Biochemist: The target is an ASCH domain-containing protein from Desulfovibrionaceae, with this sequence: MKKERPLFMTLKTEHYMPFRSGEKRYEIRPYGARWNEETCRIGRLASVSHGYQKKGRLIRVVTDFKKISGSLLMEADKVAVKAIWGAEALEKEYALTYC

The starting design is a 94-residue minibinder: QSVEERIQDILDRAERFFTALFEEAAREGLGERFRELKRNGELDNARQRIFEEFENKLVESGILPLDDYDEDDFADIEASAHEIFDELFARAFA

Computed backbone of the complex, before any changes:
């Protein structure tokens, strides 16, 4: 039997650096088949990538998961999702994966 | 089917998905919204979120079984899809 691979998460530099420093402890993705309670289950290893580079990947453990409405996101996160989808982004559900 | 062939199928699907998205946006008069995202420096964020929606659809449909691909495969898929996005975006809204 193959051992389960880590949850792979690509982060752009502006999100990777705060995550690496510990200033940011979660990542936001659209809730769905890729990002849900099963794929992001507590205790799974997570590989956090600095963009697409092979260097600098962090190995973390998923410590919590929340399915949250866009309307309940922290203000900075609301700004980010609204920039892409407009006001409809606040009506979508998001996966907050803590690791 | 080899992993390489599956990845190419995924990228062909990405091309079709982005093409359809941009054609619909153009028909609906949303081209200025997308041009504004580029001018504001927000296009990279938009590309990422559009790819994430596409990725959810692929996993849901069984085209991207998560256990079949390693980290390098995922990185290659995402990077290649972003390049396809940028090329198609430039053609649609330049």
């Amino acid at each position: 039997m193959k051992k389960e691979r880590p949850l792979f998460m690509t982060l752009k530099t502006e999100h990777y650096m705060p995550f690496r420093s510990g200033e940011k402890r979660y990542e936001i993705r659209p809730y769905g088949a890729r990002w849900n309670e099963e794929t992001c289950r507590i205790g799974r290893l997570a590989s956090v990538s600095h963009g697409y580079q092979k260097k600098g990947r962090l190995i973390r453990v998923v410590t919590d998961f929340k399915k949250i409405s866009g309307s309940l996101l922290m203000e900075a996160d609301k700004v980010a999702v609204k920039a892409i989808w407009g006001a409809e982004a606040l009506e979508k559900e998001y996966a907050l994966t803590y690791c | 089917q080899s992993v390489e062939e599956r990845i190419q199928d995924i990228l062909d699907r990405a091309e079709r998905f982005f093409t359809a998205l941009f054609e619909e946006a153009a028909r609906e008069g949303l081209g200025e919204r997308f041009r504004e995202l580029k001018r504001n420096g927000e296009l990279d964020n938009a590309r990422q979120r559009i790819f994430e929606e596409f990725e959810n659809k692929l996993v849901e449909s069984g085209i991207l079984p998560l256990d079949d691909y390693d980290e390098d495969d995922f990185a290659d898929i995402e990077a290649s899809a972003h390049e396809i996005f940028d090329e198609l975006f430039a053609r649609a809204f330049a």

How does it sit on the target?

Structural biologist: Every structure and binding outcome here is a prediction drawn from a modelled interface, not a measurement. Binder helix 3 runs past the target's I84 and W85 and along its segment from I28 to R34. Binder helix 4 lies against the target's F8, T10 and Y52, and pairs acidic side chains with its K54 and R57. Each swap is made on the best design so far, which we call the template.

Biochemist: Is E78K, in binder helix 4, tolerated without loss of predicted affinity?

Structural biologist: No, predicted affinity falls steeply. The glutamate hydrogen-bonds to the target's T10 and rests against both T10 and Y52. With lysine, the binder has no reliable placement. The reversed charge or the long, flexible chain may suit this spot poorly, but there are no new contacts to test that against.

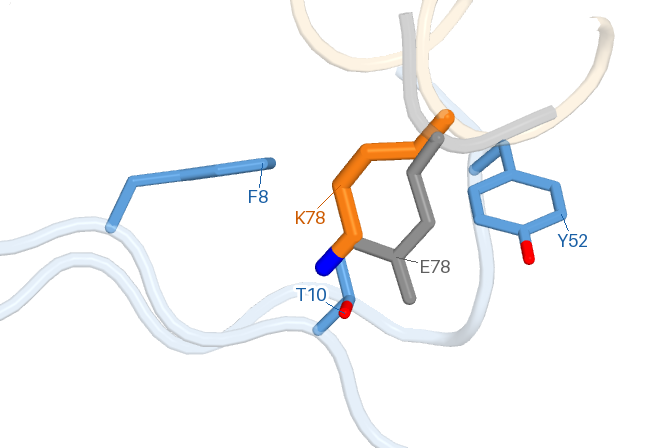
E78K overlaid on the template's pose near target F8, T10 and Y52, with the old side chain gray, the new one orange and target residues blue. Each close-up shows one of several predicted models, with close polar atoms joined by dashes; the text counts only contacts that most of the models share.

Biochemist: Which direction does predicted affinity move with Y69F, in the binder loop before helix 4?

Structural biologist: Nowhere; it stays about level, and the template stands. Either ring only grazes the target's R5, so the tyrosine hydroxyl seems to add little. Elsewhere, binder R49 loses its hydrogen bond to the backbone of target I28, at no evident cost.

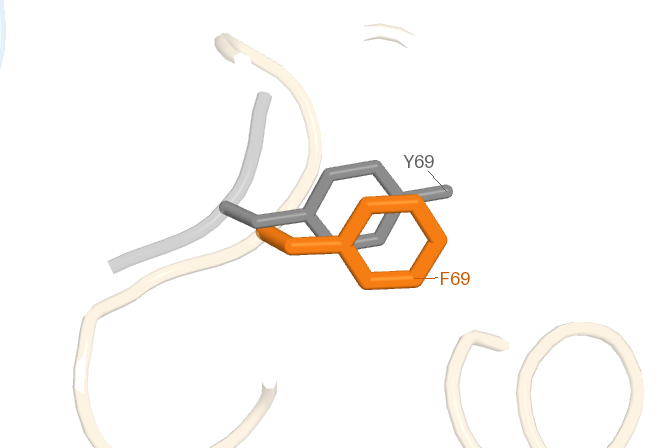
Y69F, with no target residue near enough to be drawn.

Biochemist: True or false: with E53L, in helix 3, the binder is predicted to bind less well than the template.

Structural biologist: True, modelled binding is weaker. The glutamate lies against the target's P30 and W85 and forms a salt bridge with its K92. Leucine keeps the packing but cannot pair with a charge, which may explain the decline. Binder A46 also loses touch with target I84.

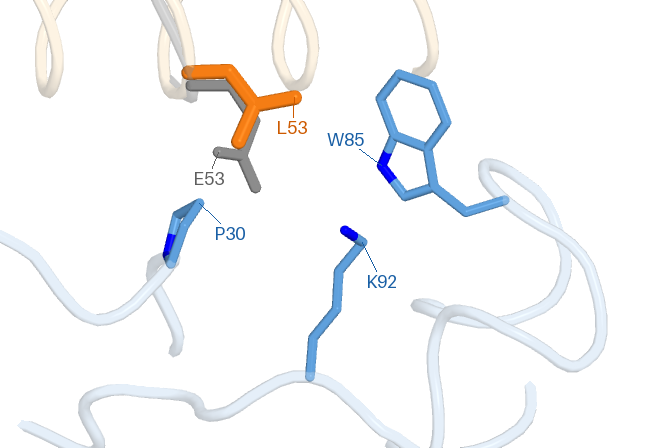
E53L beside target P30, W85 and K92.

Biochemist: Can binder helix 3 take D44F without losing predicted affinity?

Structural biologist: No, computed affinity drops. The aspartate hardly reaches the target's K12, whereas phenylalanine settles against it. However, binder E53 comes away from target P30, and binder A75 from target F8. The local gain apparently fails to pay for packing lost elsewhere.

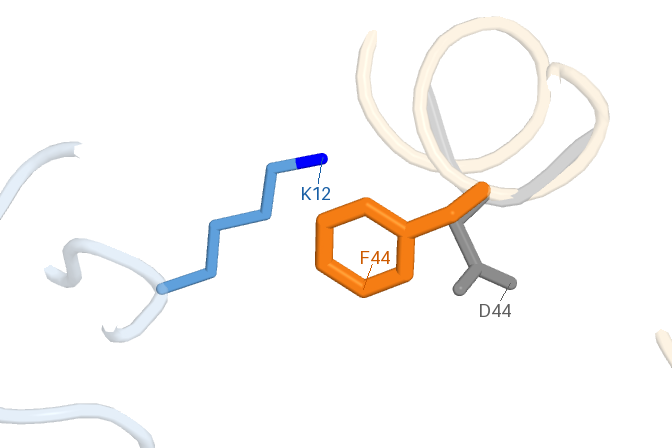
D44F beside target K12.

Biochemist: Which way does modelled affinity go with A75L, in binder helix 4?

Structural biologist: It stays roughly put, so the template keeps alanine. Both side chains sit against the target's F8 and Y52, and the larger one picks up no new partner. The hydrogen bond from binder R49 to the target's I28 backbone disappears. Simply adding hydrophobic bulk here does not seem to be enough.

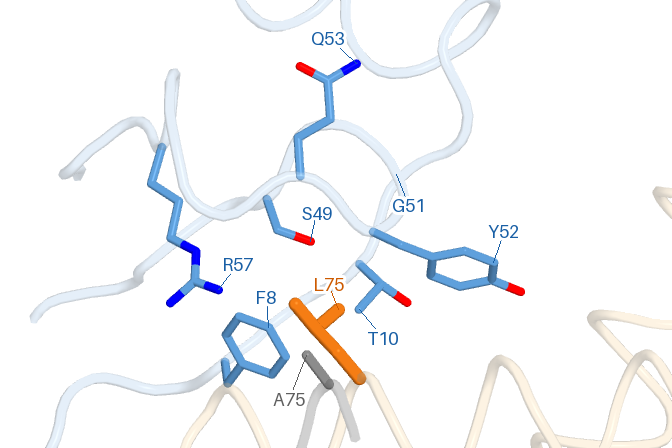
A75L among target residues including F8, T10, Y52 and R57.

Biochemist: True or false: E55D, in binder helix 3, weakens predicted binding.

Structural biologist: True, and by a wide margin. The glutamate lies along the target's R34 and makes a salt bridge with it. The aspartate design yields no trustworthy bound structure. Aspartate has the same charge but is one methylene shorter, so I infer that reach matters here.

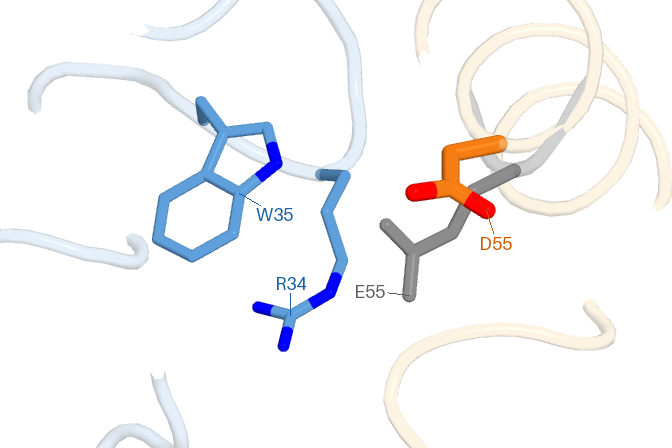
E55D superimposed on the template's pose, with target R34 and W35.

Biochemist: Back in binder helix 4, is E78F tolerated?

Structural biologist: Yes, with predicted affinity about unchanged, though it is not carried forward. Phenylalanine gives up the target's T10 but stays against its Y52. The binder shifts: its N45 now touches target A83 and hydrogen-bonds to that backbone, and its Q48 meets target I84. In exchange, binder A46 leaves I84, binder R49 loses its bond to target I28, and binder E52 stops packing against target R29. So the T10 hydrogen bond appears replaceable, perhaps by an aromatic ring lying against tyrosine.

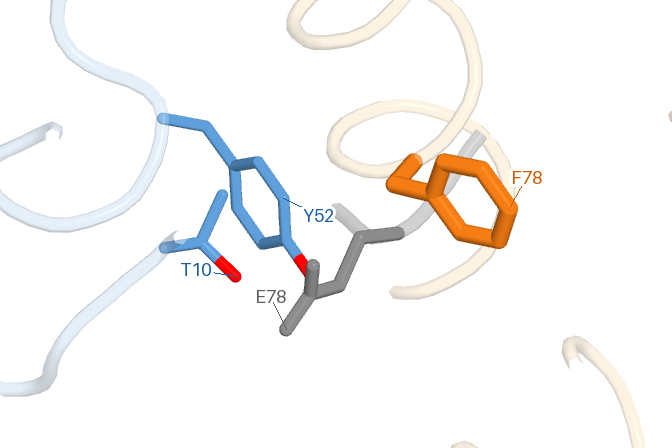
E78F beside target T10 and Y52.

Biochemist: And where does predicted affinity move with E78D?

Structural biologist: Downward. Aspartate also keeps the target's Y52 and loses T10, and the binder shifts, shedding the same contacts elsewhere as with phenylalanine. Binder N45 bonds to the target's A83 backbone, binder Q48 meets target I84, and binder D67 pairs with target R44. Aspartate may fall short because it offers neither glutamate's reach nor phenylalanine's broad surface.

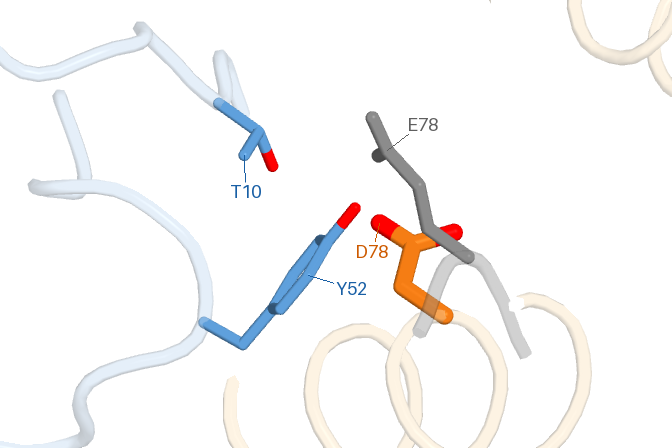
E78D beside target T10 and Y52.

Biochemist: True or false: with the loop swap D67Q, the binder is no longer expected to match the template.

Structural biologist: False; it is predicted to bind about as well, and the template stays. Both residues hydrogen-bond to the target's R5 through the binder's backbone, which is probably why the side chain makes little difference.

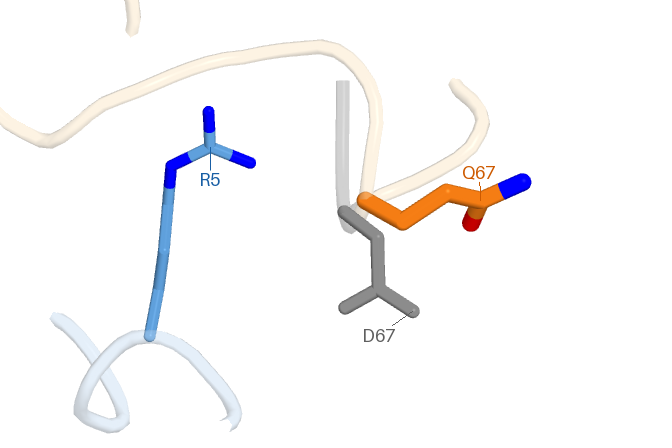
D67Q beside target R5.

Biochemist: Does predicted affinity hold with E52K, in binder helix 3?

Structural biologist: No, much of it is lost. The glutamate nestles against the target's R29 and P30 and forms a salt bridge with that arginine. The lysine design cannot be placed with confidence. A likely cause is that attraction to R29 turns into repulsion between positive charges.

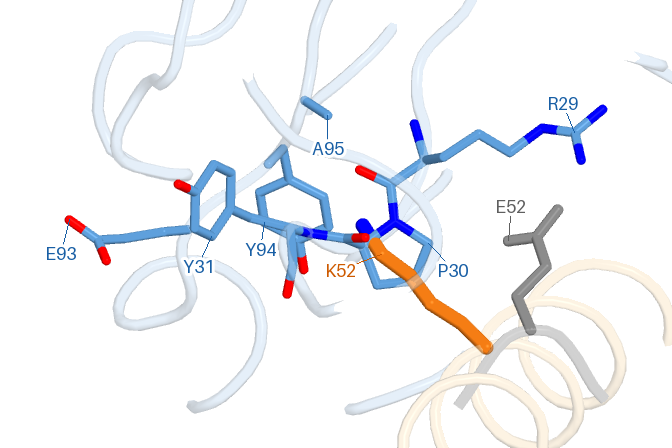
E52K overlaid on the template's pose, with target residues including R29, P30 and Y31.

Biochemist: Which direction does computed affinity take with A75V, in binder helix 4?

Structural biologist: Upward, and this design becomes the template. Like alanine, valine contacts the target's F8 and Y52. Since leucine brings no gain, valine's compact, branched shape may fit these rings particularly well. The contacts alone do not explain the improvement, as the other changes are losses: binder D72 gives up its packing against target K54 and its salt bridge with target R57, and binder E78 its packing against target T10.

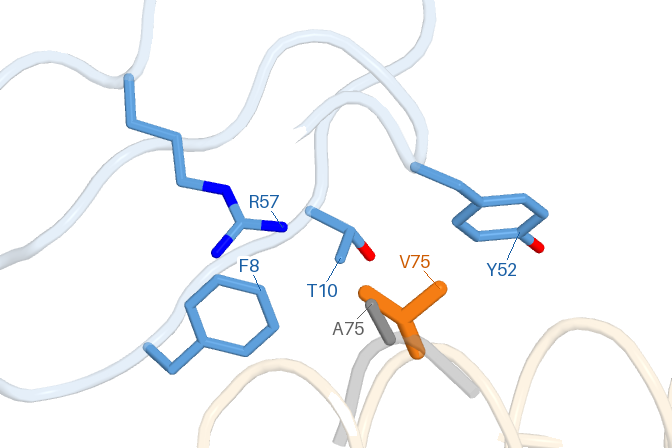
A75V among target F8, T10, Y52 and R57.

Biochemist: True or false: adding E52D to this template lowers predicted affinity.

Structural biologist: False; modelled binding is much the same, and glutamate is retained. Aspartate preserves the salt bridge to the target's R29 and the contact with its P30, although binder N56 loses its hydrogen bond to the target's A33 backbone. Taken with the lysine design, this suggests that charge matters more than length at binder position 52, whereas position 55 needs the length.

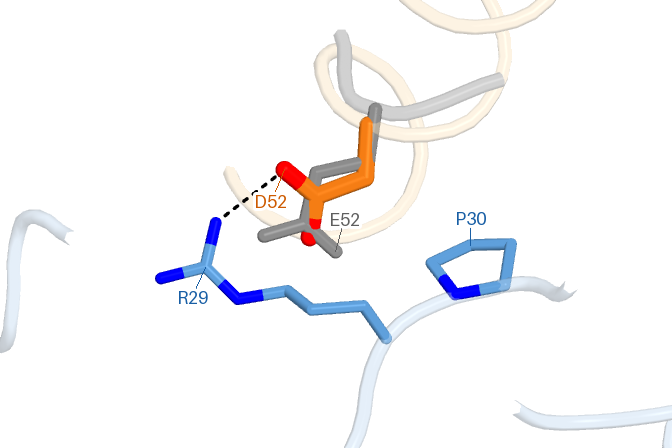
E52D beside target R29 and P30.

Biochemist: Is N56L, in binder helix 3, tolerated?

Structural biologist: No, predicted affinity is far lower. Asparagine hydrogen-bonds to the target's backbone at P30, A33 and R34 and lies against its G32. With leucine, no dependable arrangement emerges. Leucine is similar in size, but its side chain can neither donate nor accept a hydrogen bond, so it presumably leaves this loop's backbone without a polar partner.

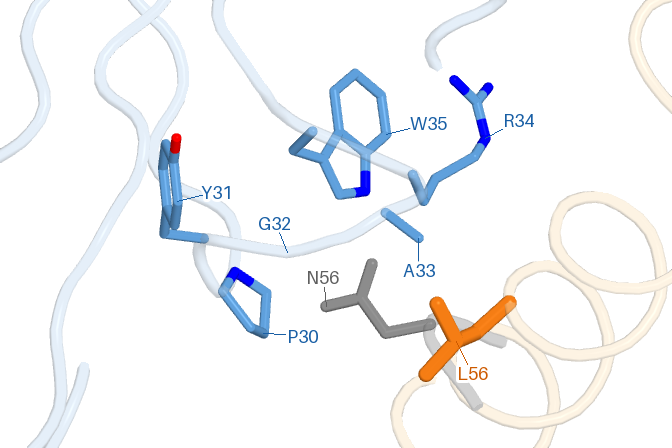
N56L beside the target segment from P30 to W35.

Biochemist: Which way does predicted affinity move with E53K, in the same helix?

Structural biologist: Sharply downward. In this template the glutamate's contact is with the target's W85, and the lysine design has no convincing placement. The target's K92, which pairs with this glutamate in the starting design, might repel a lysine. That would fit the decline with uncharged leucine too, but it remains an inference.

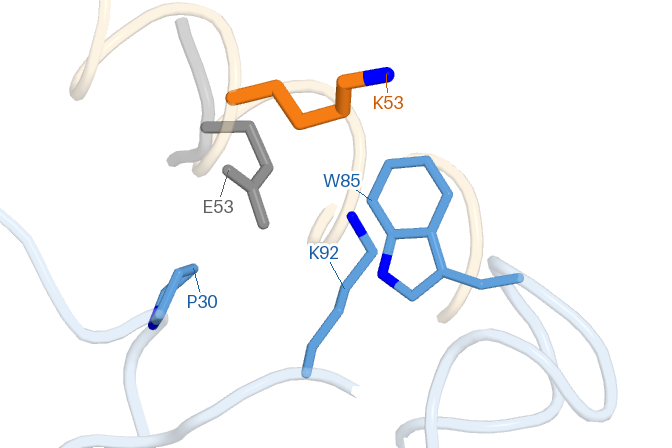
E53K superimposed on the template's pose, with target P30, W85 and K92.

Biochemist: True or false: with E42L, in helix 3, the binder is expected to bind less well than the template.

Structural biologist: False; it is predicted to bind better, so the template now carries E42L/A75V. The glutamate only skims the target's A83, while leucine rests on A76 and V79 in a target helix. A nonpolar side chain probably covers that hydrophobic patch better than a carboxylate, which prefers water. Farther away, binder F74 gains contact with target R34.

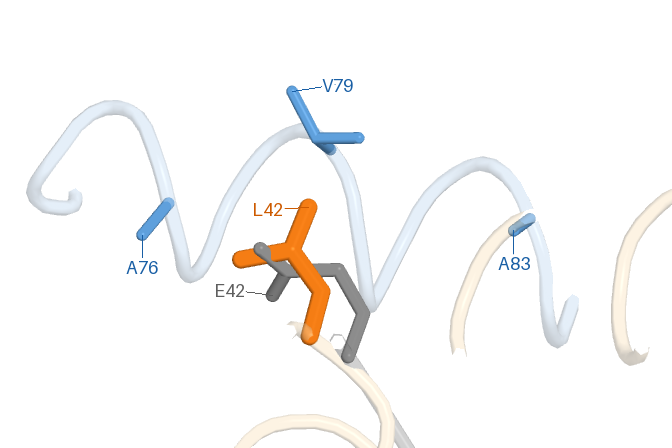
E42L beside target A76, V79 and A83.

Biochemist: Can that position then take L42R without loss of predicted affinity?

Structural biologist: No, the computed loss is large. Arginine abandons the target's A76 and V79 and finds no lasting partner. The binder shifts, losing the contacts of its A46, R49 and I50 with the target's I84, I28 and W85, respectively. Binder N45 bonds to the target's A83 backbone and binder Q48 reaches I84, but binder D67 ends up near the like-charged target E4. This supports the idea that the patch prefers a nonpolar partner to either charge.

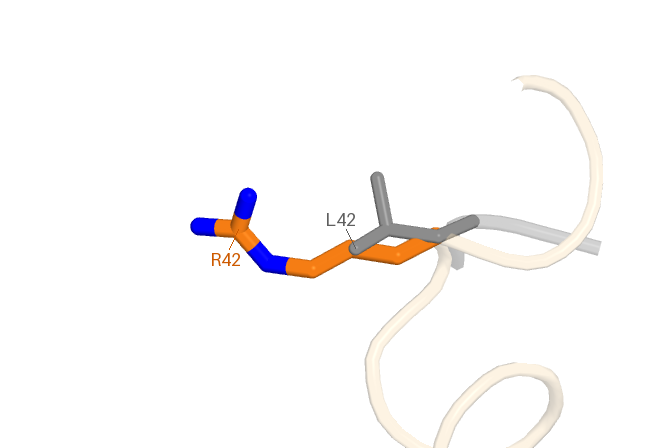
L42R, with the earlier binder overlaid on the new pose and no target residue near enough to be drawn.

Biochemist: Where does predicted affinity go when E78D is made on the E42L/A75V template?

Structural biologist: Far downward. Glutamate hydrogen-bonds to the target's T10 and leans on its Y52; aspartate keeps that packing but bonds to Y52 instead. Binder N56 loses its bond to the target's A33 backbone, binder F74 leaves target R34, and binder V75 leaves target F8. The shorter acid fares poorly on both templates, possibly because accommodating it disturbs other parts of the interface.

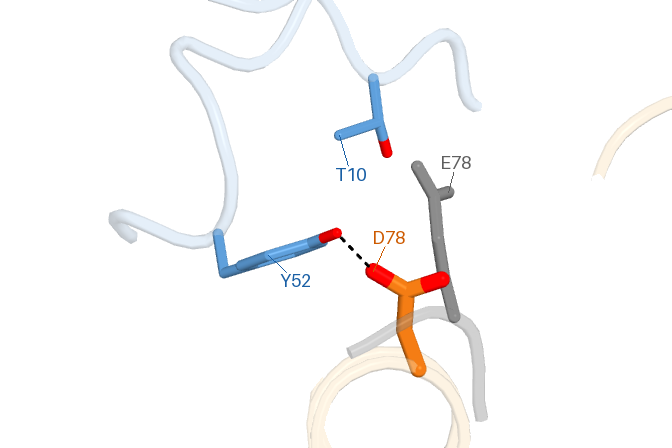
E78D on the E42L/A75V template, beside target T10 and Y52.

Biochemist: Which design comes out best overall?

Structural biologist: E42L/A75V, which has a confidently modelled interface and is predicted to bind far better than the starting design. Its sequence is: QSVEERIQDILDRAERFFTALFEEAAREGLGERFRELKRNGLLDNARQRIFEEFENKLVESGILPLDDYDEDDFVDIEASAHEIFDELFARAFA

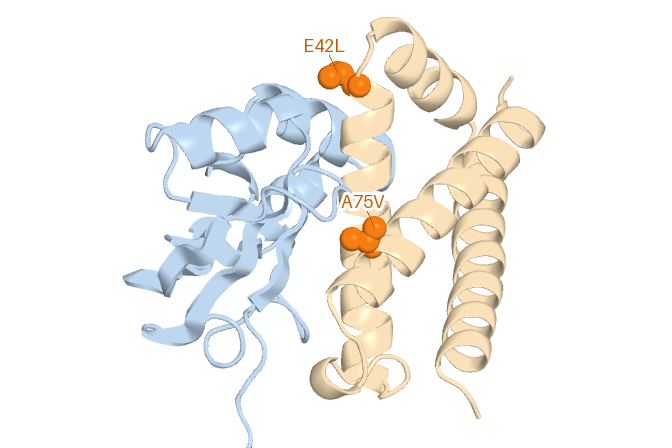
The whole final complex, with the target pale blue, the binder pale orange and the side chains changed by E42L/A75V as orange spheres.

Biochemist: So what does this target want from a binder?

Structural biologist: The predictions favor a polar center flanked by well-fitted hydrophobic contacts. On one side, leucine at binder position 42 covers the target's A76 and V79. On the other, valine at position 75 suits the target's F8 and Y52 better than alanine does, while leucine brings no gain.

Between them, the predictions favor acids on binder helix 3: glutamate or aspartate at 52 for the target's R29, glutamate at 53 near its W85 and K92, and glutamate's full length at 55 for its R34. Binder position 56 is best left as asparagine, bonding to the backbone of the target's loop. At binder position 78, glutamate serves well against the target's T10 and Y52, and phenylalanine does about as well on the starting design.

They disfavor lysine at binder positions 52, 53 and 78, arginine at 42, aspartate at 55 and 78, leucine at 53 and 56, and phenylalanine at 44. The binder's loop positions 67 and 69, which hold the target's R5 through their own backbone in the final design, show little response to the swaps tried.